# Recognition of a neuronal cell adhesion molecule domain by a nanobody

The target is a fibronectin type-III domain of human neuronal cell adhesion molecule.

Target sequence: PDKNPTAVEGLGSEPDNLVITWKPLNGFESNGPGLQYKVSWRQKDGDDEWTSVVVANVSKYIVSGTPTFVPYLIKVQALNDMGFAPEPAVVMGHSGED

Starting nanobody, numbered sequentially rather than by an antibody scheme: QVQLQESGGGLVQAGGSLRLSCAASGQIDSRYAMGWFRQAPGKEREFVALILGSPGDTYYADSVQGRFTISRDNAETTVYLQMNSLKPEDTAVYYCAANRGLASVLPRLYAYWGQGTQVTVSS

The two are predicted to dock like this:
């Protein structure tokens, strides 16, 4: 695909989670078969390493076991069978409160 | 280097249960994600389940959701796939895969693979 999803957000619904959501690409935006999303997150003040998962046919991923009310950096990159979209923008979110 | 060895495959009647194990050795740490894939004859290798390197995060293919459970031991060197309510359609060679920092429903994104263990579900 030539672009990444918009409206990427990360908010906690429980004290120990981070709910990452995005607006999925439509059929034209996917620009090929096999559309998936590489979802990446890291604690804002942690080390520089990203944790990532590639998932298909969804627009939400829930990270469990997070510390309470911690800021996270988040990015969502589209890919299909032909390759990855350009590097996505990084957004800030945070895990849930007590 | 990471080496993976699957075990626990075999023959089981439909409706039965089976538990697969994947033992990892070598340069493995808490950031490694692990997954299970399966391949039936004449078909492409398909995603079954994954578990991230930190506790608790799991993700399942729709076809196994609610029947299969992936888990990891406390030392994080062995990953299990508990398979319940087995169907003949679950018959396949099951493969364990591992990658550092990235889990995926796509087999091509995993760096390390086991040799596979056969699961056969008779009707």
């Amino acid at each position: 695909p030539d672009k990444n999803p918009t409206a990427v957000e990360g908010l906690g619904s429980e004290p120990d989670n981070l709910v990452i959501t995005w607006k999925p690409l439509n059929g034209f935006e996917s620009n090929g078969p096999g559309l998936q999303y590489k979802v990446s997150w890291r604690q804002k003040d942690g080390d520089d390493e990203w944790t990532s998962v590639v998932v298909a046919n969804v627009s939400k991923y829930i990270v469990s076991g997070t510390p309470t009310f911690v800021p996270y950096l988040i990015k969502v990159q589209a890919l299909n069978d032909m390759g990855f979209a350009p590097e996505p923008a990084v957004v800030m979110g945070h895990s849930g409160e007590d | 280097q990471v080496q993976l060895q699957e075990s626990g495959g075999g023959l089981v009647q439909a409706g039965g249960s089976l538990r697969l194990s994947c033992a990892a050795s070598g340069q493995i740490d808490s950031r490694y994600a692990m997954g299970w894939f399966r391949q039936a004859p004449g078909k492409e290798r398909e995603f079954v389940a994954l578990i991230l390197g930190s506790p608790g995060d799991t993700y399942y293919a729709d076809s196994v959701q609610g029947r299969f459970t992936i888990s990891r031991d406390n030392a994080e060197t062995t990953v299990y796939l508990q398979m319940n309510s087995l169907k003949p359609e679950d018959t396949a060679v099951y493969y364990c895969a591992a990658n550092r920092g990235l889990a995926s429903v796509l087999p091509r994104l995993y760096a390390y693979w086991g040799q596979g263990t056969q699961v056969t579900v008779s009707s």

All structures here are computed, and every verdict on binding is a prediction drawn from a modelled interface, not a measurement.

## 1. Positions 101 and 109

Changing the nanobody's Gly101 to Leu and Leu109 to Phe, both in CDR3, gives a variant that is more likely to bind than the starting design, by the model. Leu101 keeps the backbone hydrogen bond to target Ser52 and adds a side chain that rests against target Glu49. Phe109 retains target Val54 and also reaches Leu79 and Phe84, a nonpolar patch suited to an aromatic ring. Either gain may outweigh the packing lost elsewhere, and both edits pass into the current lead.

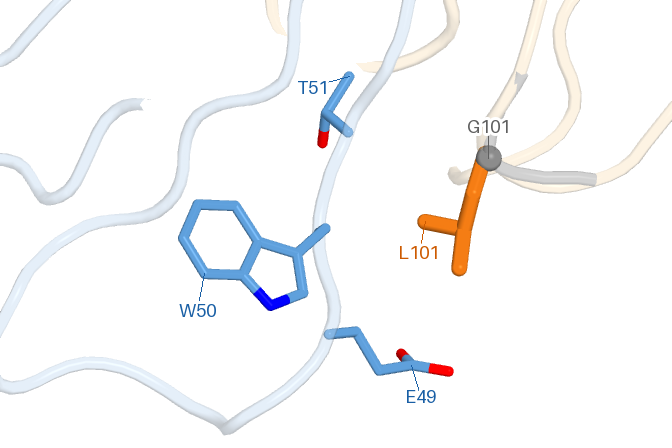
Gly101 to Leu beside target Glu49, Trp50 and Thr51, with the old residue gray, the new one orange and the target blue. In every panel, a dashed line is a polar contact in that particular model; the discussion ignores those that don't recur across predictions.

## 2. Positions 100 and 105

With Arg100 to Met and Val105 to Ala in CDR3, the model rates binding much less likely than for the current lead. No reliable pose emerges, so only the old contacts offer clues. Neutral methionine cannot replace the salt bridge from Arg100 to target Glu49. Alanine could keep Val105's backbone bond to target Val54, but offers less surface to target Val55.

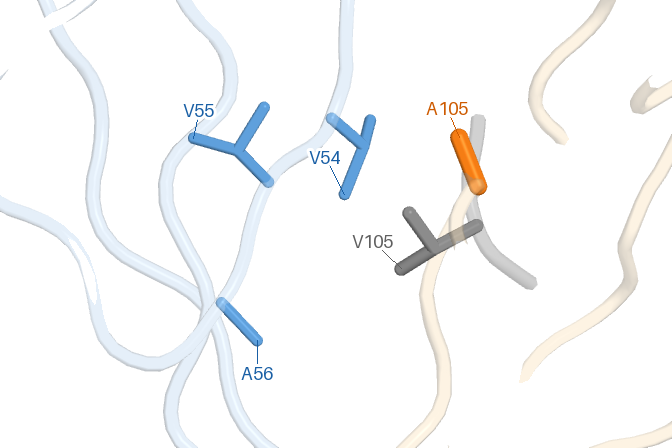
Val105 to Ala, with target Val54, Val55 and Ala56.

## 3. Positions 100 and 104

Arg100 to Val together with Ser104 to Thr is far less likely to bind, by the model, and cannot be placed with confidence. The charge facing target Glu49 is again removed. Threonine also adds a methyl group where the nanobody's Ser104 lies against target Val54, possibly crowding it. The lead is unchanged.

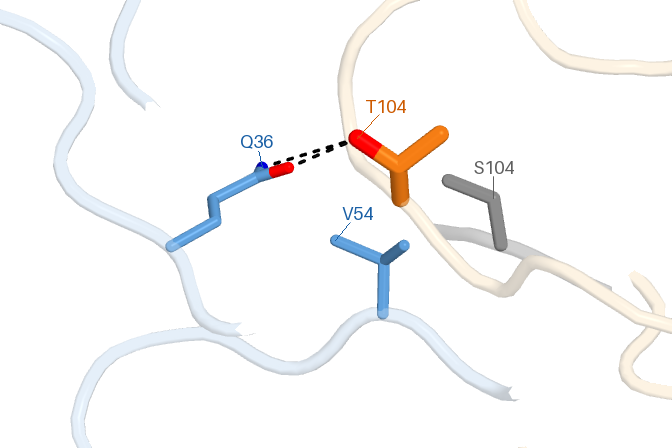
Ser104 to Thr near target Gln36 and Val54.

## 4. Positions 101 and 108

The CDR3 edits Leu101 to Phe and Arg108 to Val make predicted binding much less likely, and the pose becomes uncertain. A rigid ring may fit poorly where leucine meets target Glu49. Arg108 only grazes target Leu79 and Asn80, although replacing it could affect the loop's shape.

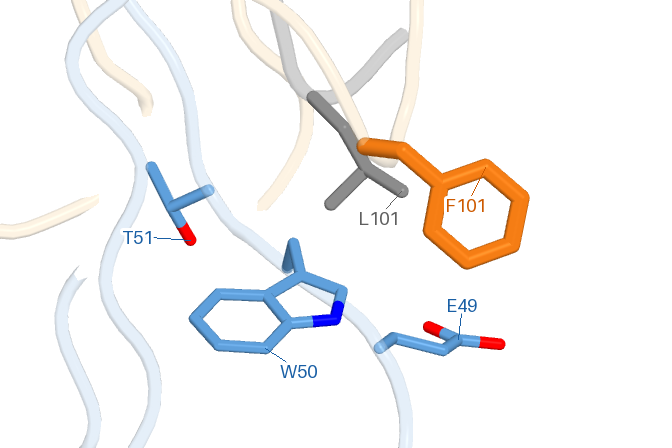
Leu101 to Phe, shown with target Glu49, Trp50 and Thr51.

## 5. Positions 50, 100 and 101

This variant combines Leu50 to Ala in CDR2 with Arg100 to Pro and Leu101 to Gln. By the model, it is far less likely to bind, and it has no dependable pose. Alanine shortens the side chain that covered target Val53, while glutamine makes position 101 polar. Proline forfeits the salt bridge to target Glu49 and constrains the backbone. Any of these could contribute.

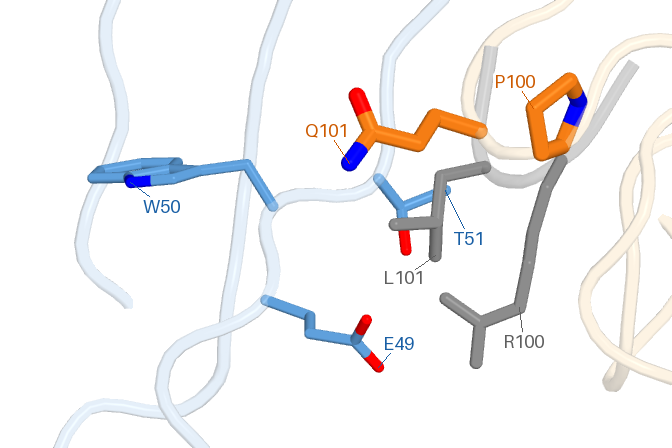
Leu101 to Gln and Arg100 to Pro, overlaid on the earlier pose near target Glu49, Trp50 and Thr51.

## 6. Positions 101 and 102

Leu101 to Tyr with Leu102 to Val is less likely to bind than the current lead, by the model. Tyrosine only brushes target Glu49 and Ser52, without leucine's packing or backbone bond. The shorter Val102 keeps target Ser52 but loses Lys38 and Val54. In CDR1, Arg31 also loses its salt bridge to target Asp47, suggesting that the disturbance spreads beyond CDR3.

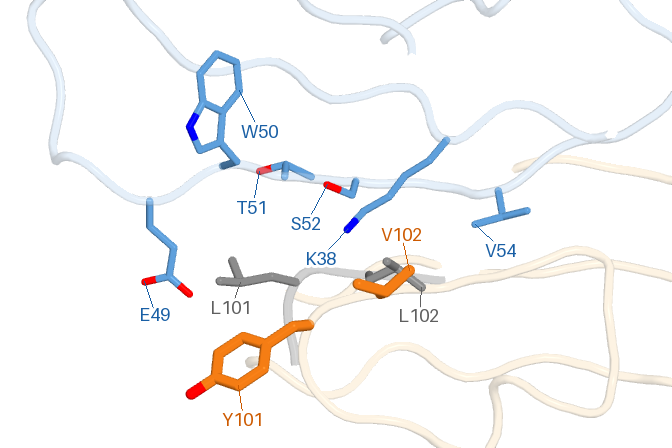
Leu102 to Val and Leu101 to Tyr among target Lys38, Glu49, Trp50, Thr51, Ser52 and Val54.

## 7. Positions 52 and 103

After Leu52 to Asp in CDR2 and Ala103 to Pro in CDR3, the model finds binding far less likely and settles on no convincing arrangement. Aspartate brings a charge where leucine lay against target Trp41 and Thr51. Ala103 forms backbone hydrogen bonds with target Ser52 and Val54, as in paired β-strands. Proline lacks an amide hydrogen and would be expected to interrupt that pairing.

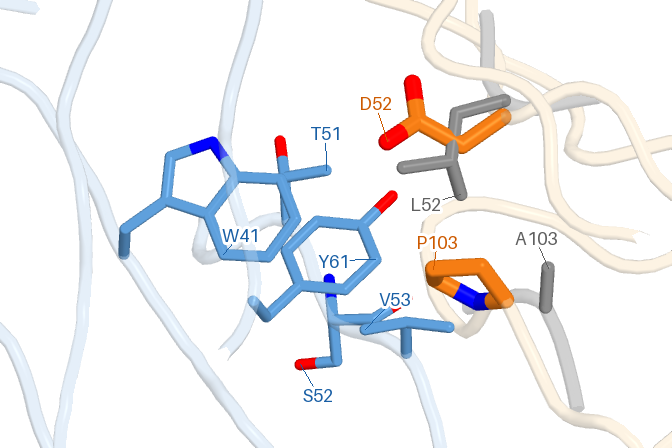
Ala103 to Pro and Leu52 to Asp, placed on the earlier pose with target Trp41, Thr51, Ser52, Val53 and Tyr61.

## 8. Positions 31, 100 and 102

Arg31 to Lys, Arg100 to Ala and Leu102 to Ile leave the nanobody much less likely to bind, by the model. Arg31 had paired with target Asp47 and Glu49 and hydrogen-bonded to Thr51, but lysine holds no lasting contact despite its charge. Ala100 gives up target Glu49, and Ile102 retains only target Ser52. The unedited Leu101 loses its packing and backbone bond too, as though this end of the interface loosens without the arginines.

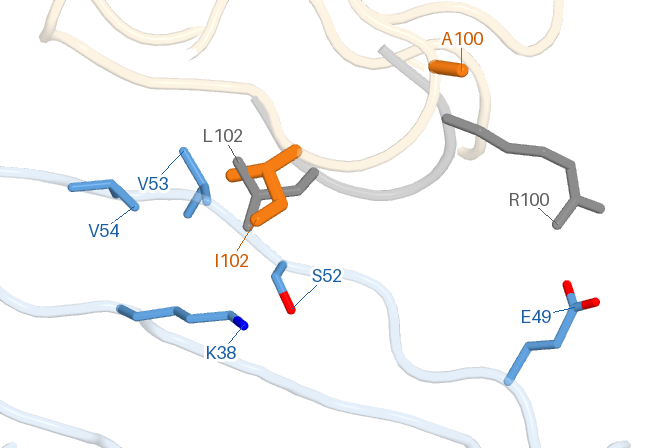
Leu102 to Ile and Arg100 to Ala, with target Lys38, Glu49, Ser52, Val53 and Val54.

## 9. Positions 33, 50 and 59

Ala33 to Ser in CDR1 accompanies Leu50 to Phe and Tyr59 to Met in CDR2. The model judges this variant more likely to bind. Position 33 stays clear of the target, Phe50 takes over the contact with target Val53, and Met59 meets target Val55 and Tyr61 as tyrosine did. The nanobody's Leu52 now also reaches target Val53. A snugger nonpolar fit is plausible, though such similar contacts explain little. All three edits join the current lead.

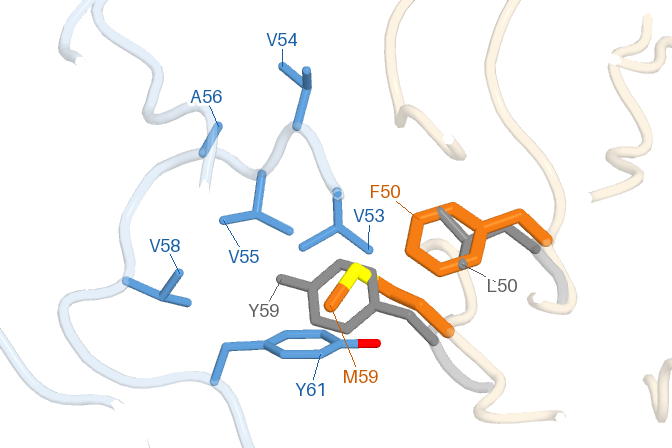
Tyr59 to Met and Leu50 to Phe beside target Val53, Val54, Val55, Ala56, Val58 and Tyr61.

## 10. Positions 101 and 104

Binding is far less likely, by the model, with Leu101 to Tyr and Ser104 to Arg. No trustworthy pose results. Tyrosine may again disturb the contacts with target Glu49 and Ser52, while arginine puts a long, charged chain where a small serine fitted against target Val54.

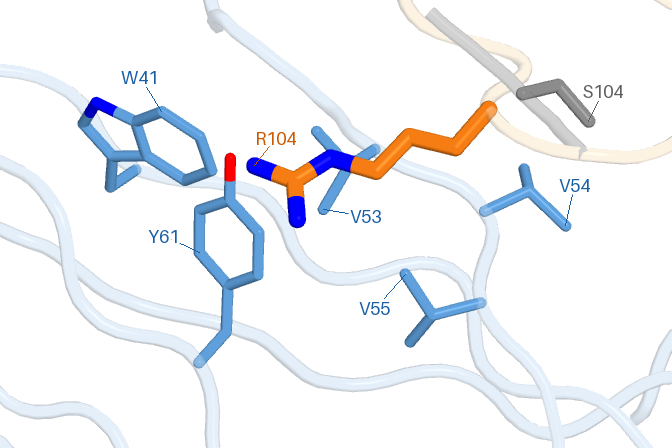
Ser104 to Arg, superimposed on the earlier pose with target Trp41, Val53, Val54, Val55 and Tyr61.

## 11. Positions 103 and 104

Ala103 to Leu plus Ser104 to Phe is much less likely to bind, by the model, which cannot position it reliably. Both original residues are small and sit where CDR3 runs along target Ser52 and Val54. Added bulk, even when hydrophobic, may hold the backbones too far apart for hydrogen bonding.

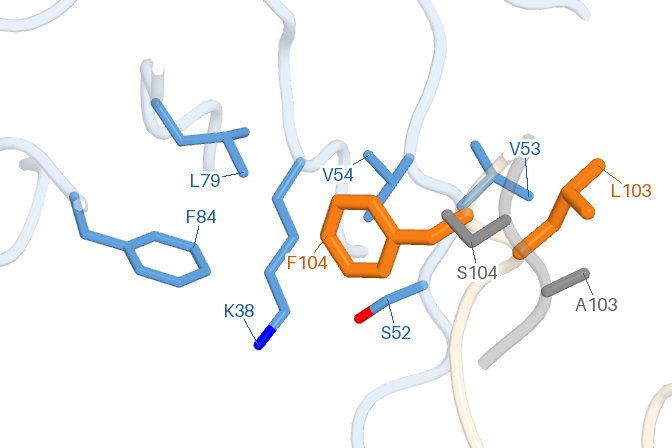
Ala103 to Leu and Ser104 to Phe, set on the earlier pose among target Lys38, Ser52, Val53, Val54, Leu79 and Phe84.

## 12. Positions 56 and 102

Gly56 to Arg in CDR2, paired with Leu102 to Ile, makes the nanobody more likely to bind, by the model. Glycine made no stable contact, whereas Arg56 forms a salt bridge with Asp16 in a target loop. Ile102 keeps target Ser52 but loses Val54. The new charge pair is the likelier source of the gain, although neither edit is tested alone. This variant becomes the current lead.

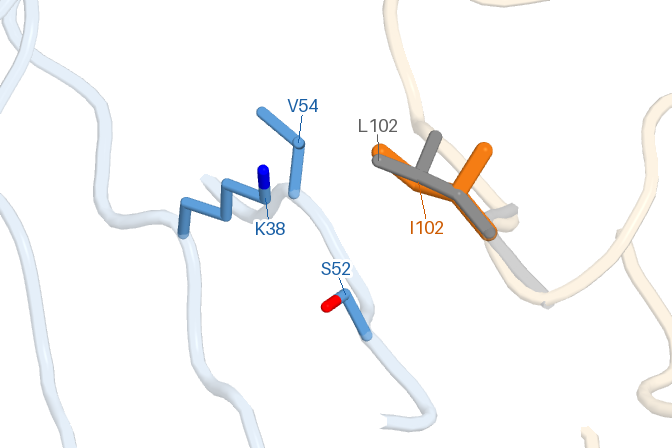
Leu102 to Ile next to target Lys38, Ser52 and Val54.

## 13. Positions 50 and 57

The model considers a variant with Phe50 to Ile and Asp57 to Gly far less likely to bind, and its placement is uncertain. Isoleucine, branched close to the backbone, may cover target Val53 less well than leucine or phenylalanine. Asp57 only skims the target from Tyr61 to Ser64, but glycine could make CDR2 too flexible.

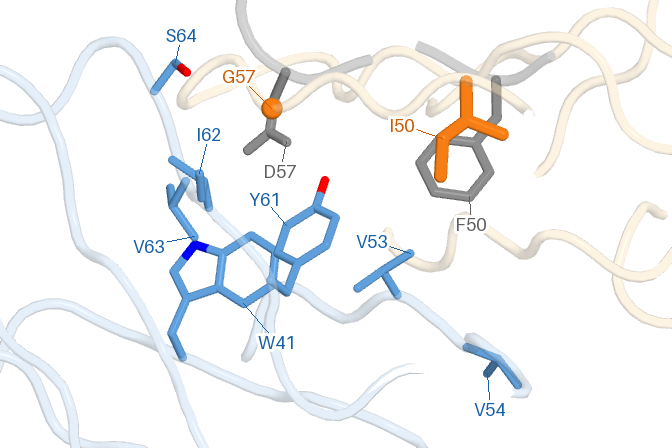
Asp57 to Gly and Phe50 to Ile, with target Trp41, Val53, Val54, Tyr61, Ile62, Val63 and Ser64.

## 14. Positions 59 and 102

Met59 to Leu and Ile102 to His together are much less likely to bind, by the model. Histidine touches more of the target than isoleucine, spanning Lys38, Ser52, Val53 and Val54 and hydrogen-bonding to Ser52, and the nanobody's Pro55 gains target Val63. However, Leu59 scarcely reaches target Val55, and Phe109 loses target Val54. The new contacts apparently fail to compensate for that lost nonpolar packing.

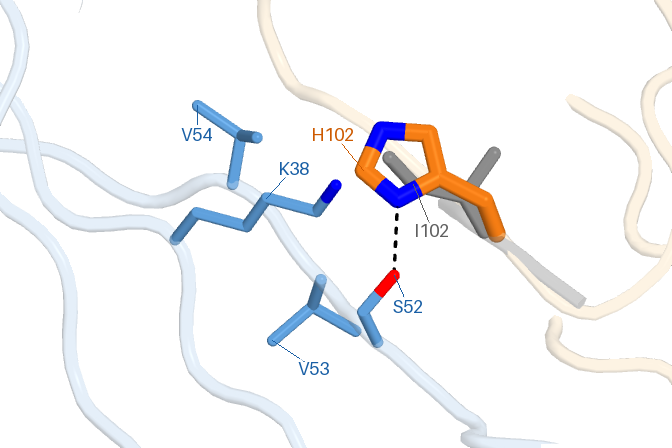
Ile102 to His against target Lys38, Ser52, Val53 and Val54.

## 15. Positions 101 and 102

With Leu101 to Gly and Ile102 to Gly, predicted binding becomes far less likely. The backbone bond from position 101 to target Ser52 survives, but its packing on target Glu49 disappears, with Arg31 resting there instead. Gly102 hardly meets target Ser52. Adjacent glycines bury little surface and probably make the loop harder to order.

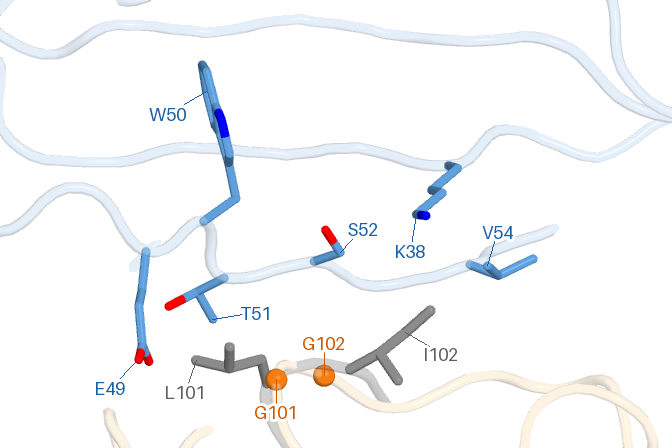
Leu101 to Gly and Ile102 to Gly near target Lys38, Glu49, Trp50, Thr51, Ser52 and Val54.

## 16. Positions 101 and 109

Leu101 to Met with Phe109 to Leu is, by the model, much less likely to bind. Methionine preserves leucine's contacts and adds target Thr51. Leu109, in contrast, keeps target Val54 but loses Leu79 and Phe84. This mirrors the first variant and suggests that the ring matters, though a cost from methionine cannot be excluded.

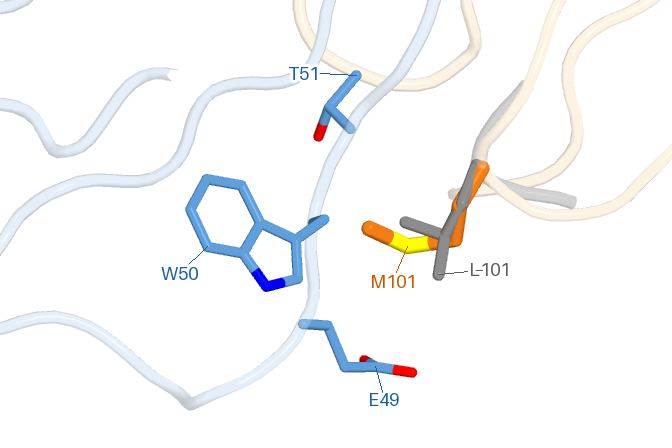
Leu101 to Met alongside target Glu49, Trp50 and Thr51.

## 17. Positions 56 and 104

Arg56 to Ser and Ser104 to Thr yield a variant the model rates far less likely to bind, without a credible pose. Serine cannot form the salt bridge to target Asp16. Earlier leads held their pose without that bridge, however, so suspicion also falls on threonine crowding target Val54, as in variant 3.

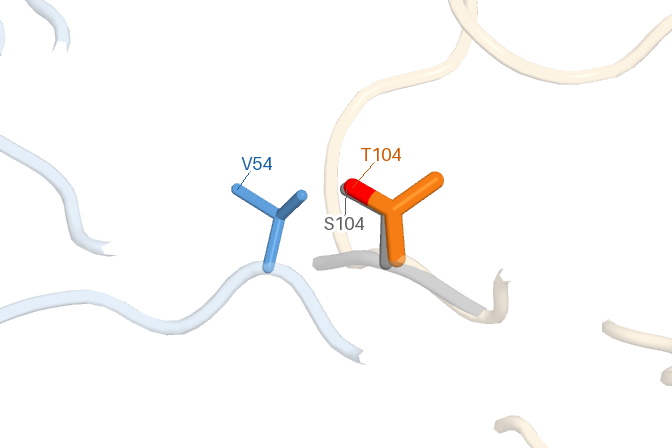
Ser104 to Thr beside target Val54.

## 18. Positions 31, 52 and 103

Arg31 to Asn, Leu52 to Glu and Ala103 to Tyr make binding much less likely, by the model, and leave the pose unresolved. Asparagine lacks the charge that paired with target Asp47 and Glu49. Glutamate is poorly suited to target Trp41 and Val53, and tyrosine may obstruct backbone pairing with target Ser52 and Val54.

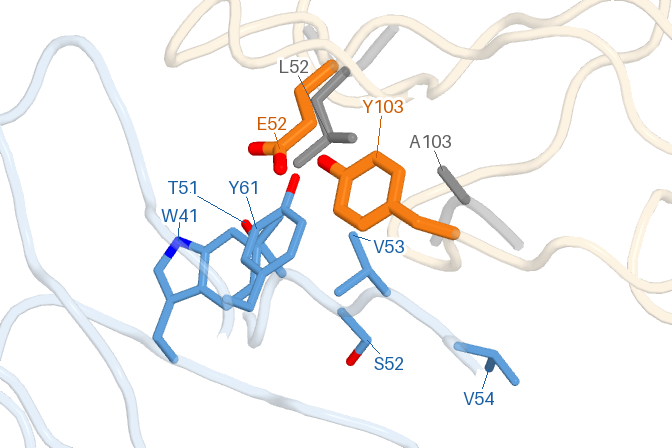
Ala103 to Tyr and Leu52 to Glu, mapped onto the earlier pose with target Trp41, Thr51, Ser52, Val53, Val54 and Tyr61.

## What the predictions favor

The best design is variant 12, which carries the edits of variants 1 and 9. It has a confidently modelled interface and is far more likely to bind than the starting nanobody, by the model.

Final sequence: QVQLQESGGGLVQAGGSLRLSCAASGQIDSRYSMGWFRQAPGKEREFVAFILGSPRDTMYADSVQGRFTISRDNAETTVYLQMNSLKPEDTAVYYCAANRLIASVLPRFYAYWGQGTQVTVSS

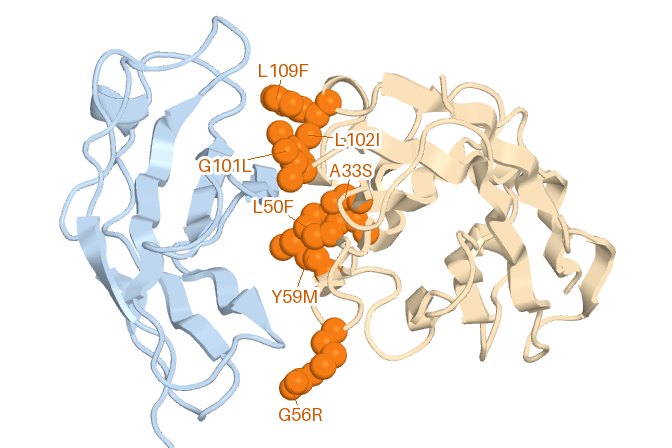
The final complex, with the target pale blue, the nanobody pale orange and side chains that differ from the start as orange spheres.

The predictions favor a CDR3 whose backbone, at positions 101, 103 and 105, pairs with the target strand at Ser52 and Val54. Small Ala103 and Ser104 suit that close approach, flanked by aliphatic side chains at 101, 102 and 105. Around it, nonpolar residues cover nonpolar target surface: Phe50 and Leu52 on target Val53, with Leu52 also on Trp41, Met59 on target Val55, and Phe109 on target Val54, Leu79 and Phe84. Arginines meet the target's acidic loops, with Arg31 at Asp47 and Glu49, Arg100 at Glu49, and Arg56 at Asp16.

Since edits always come in combination, individual effects remain inferences. The predictions nonetheless argue against removing those arginines, placing an acid at nanobody position 52, an aromatic ring at 101, or proline or extra bulk at 103, enlarging Ser104, and giving up the ring at 109.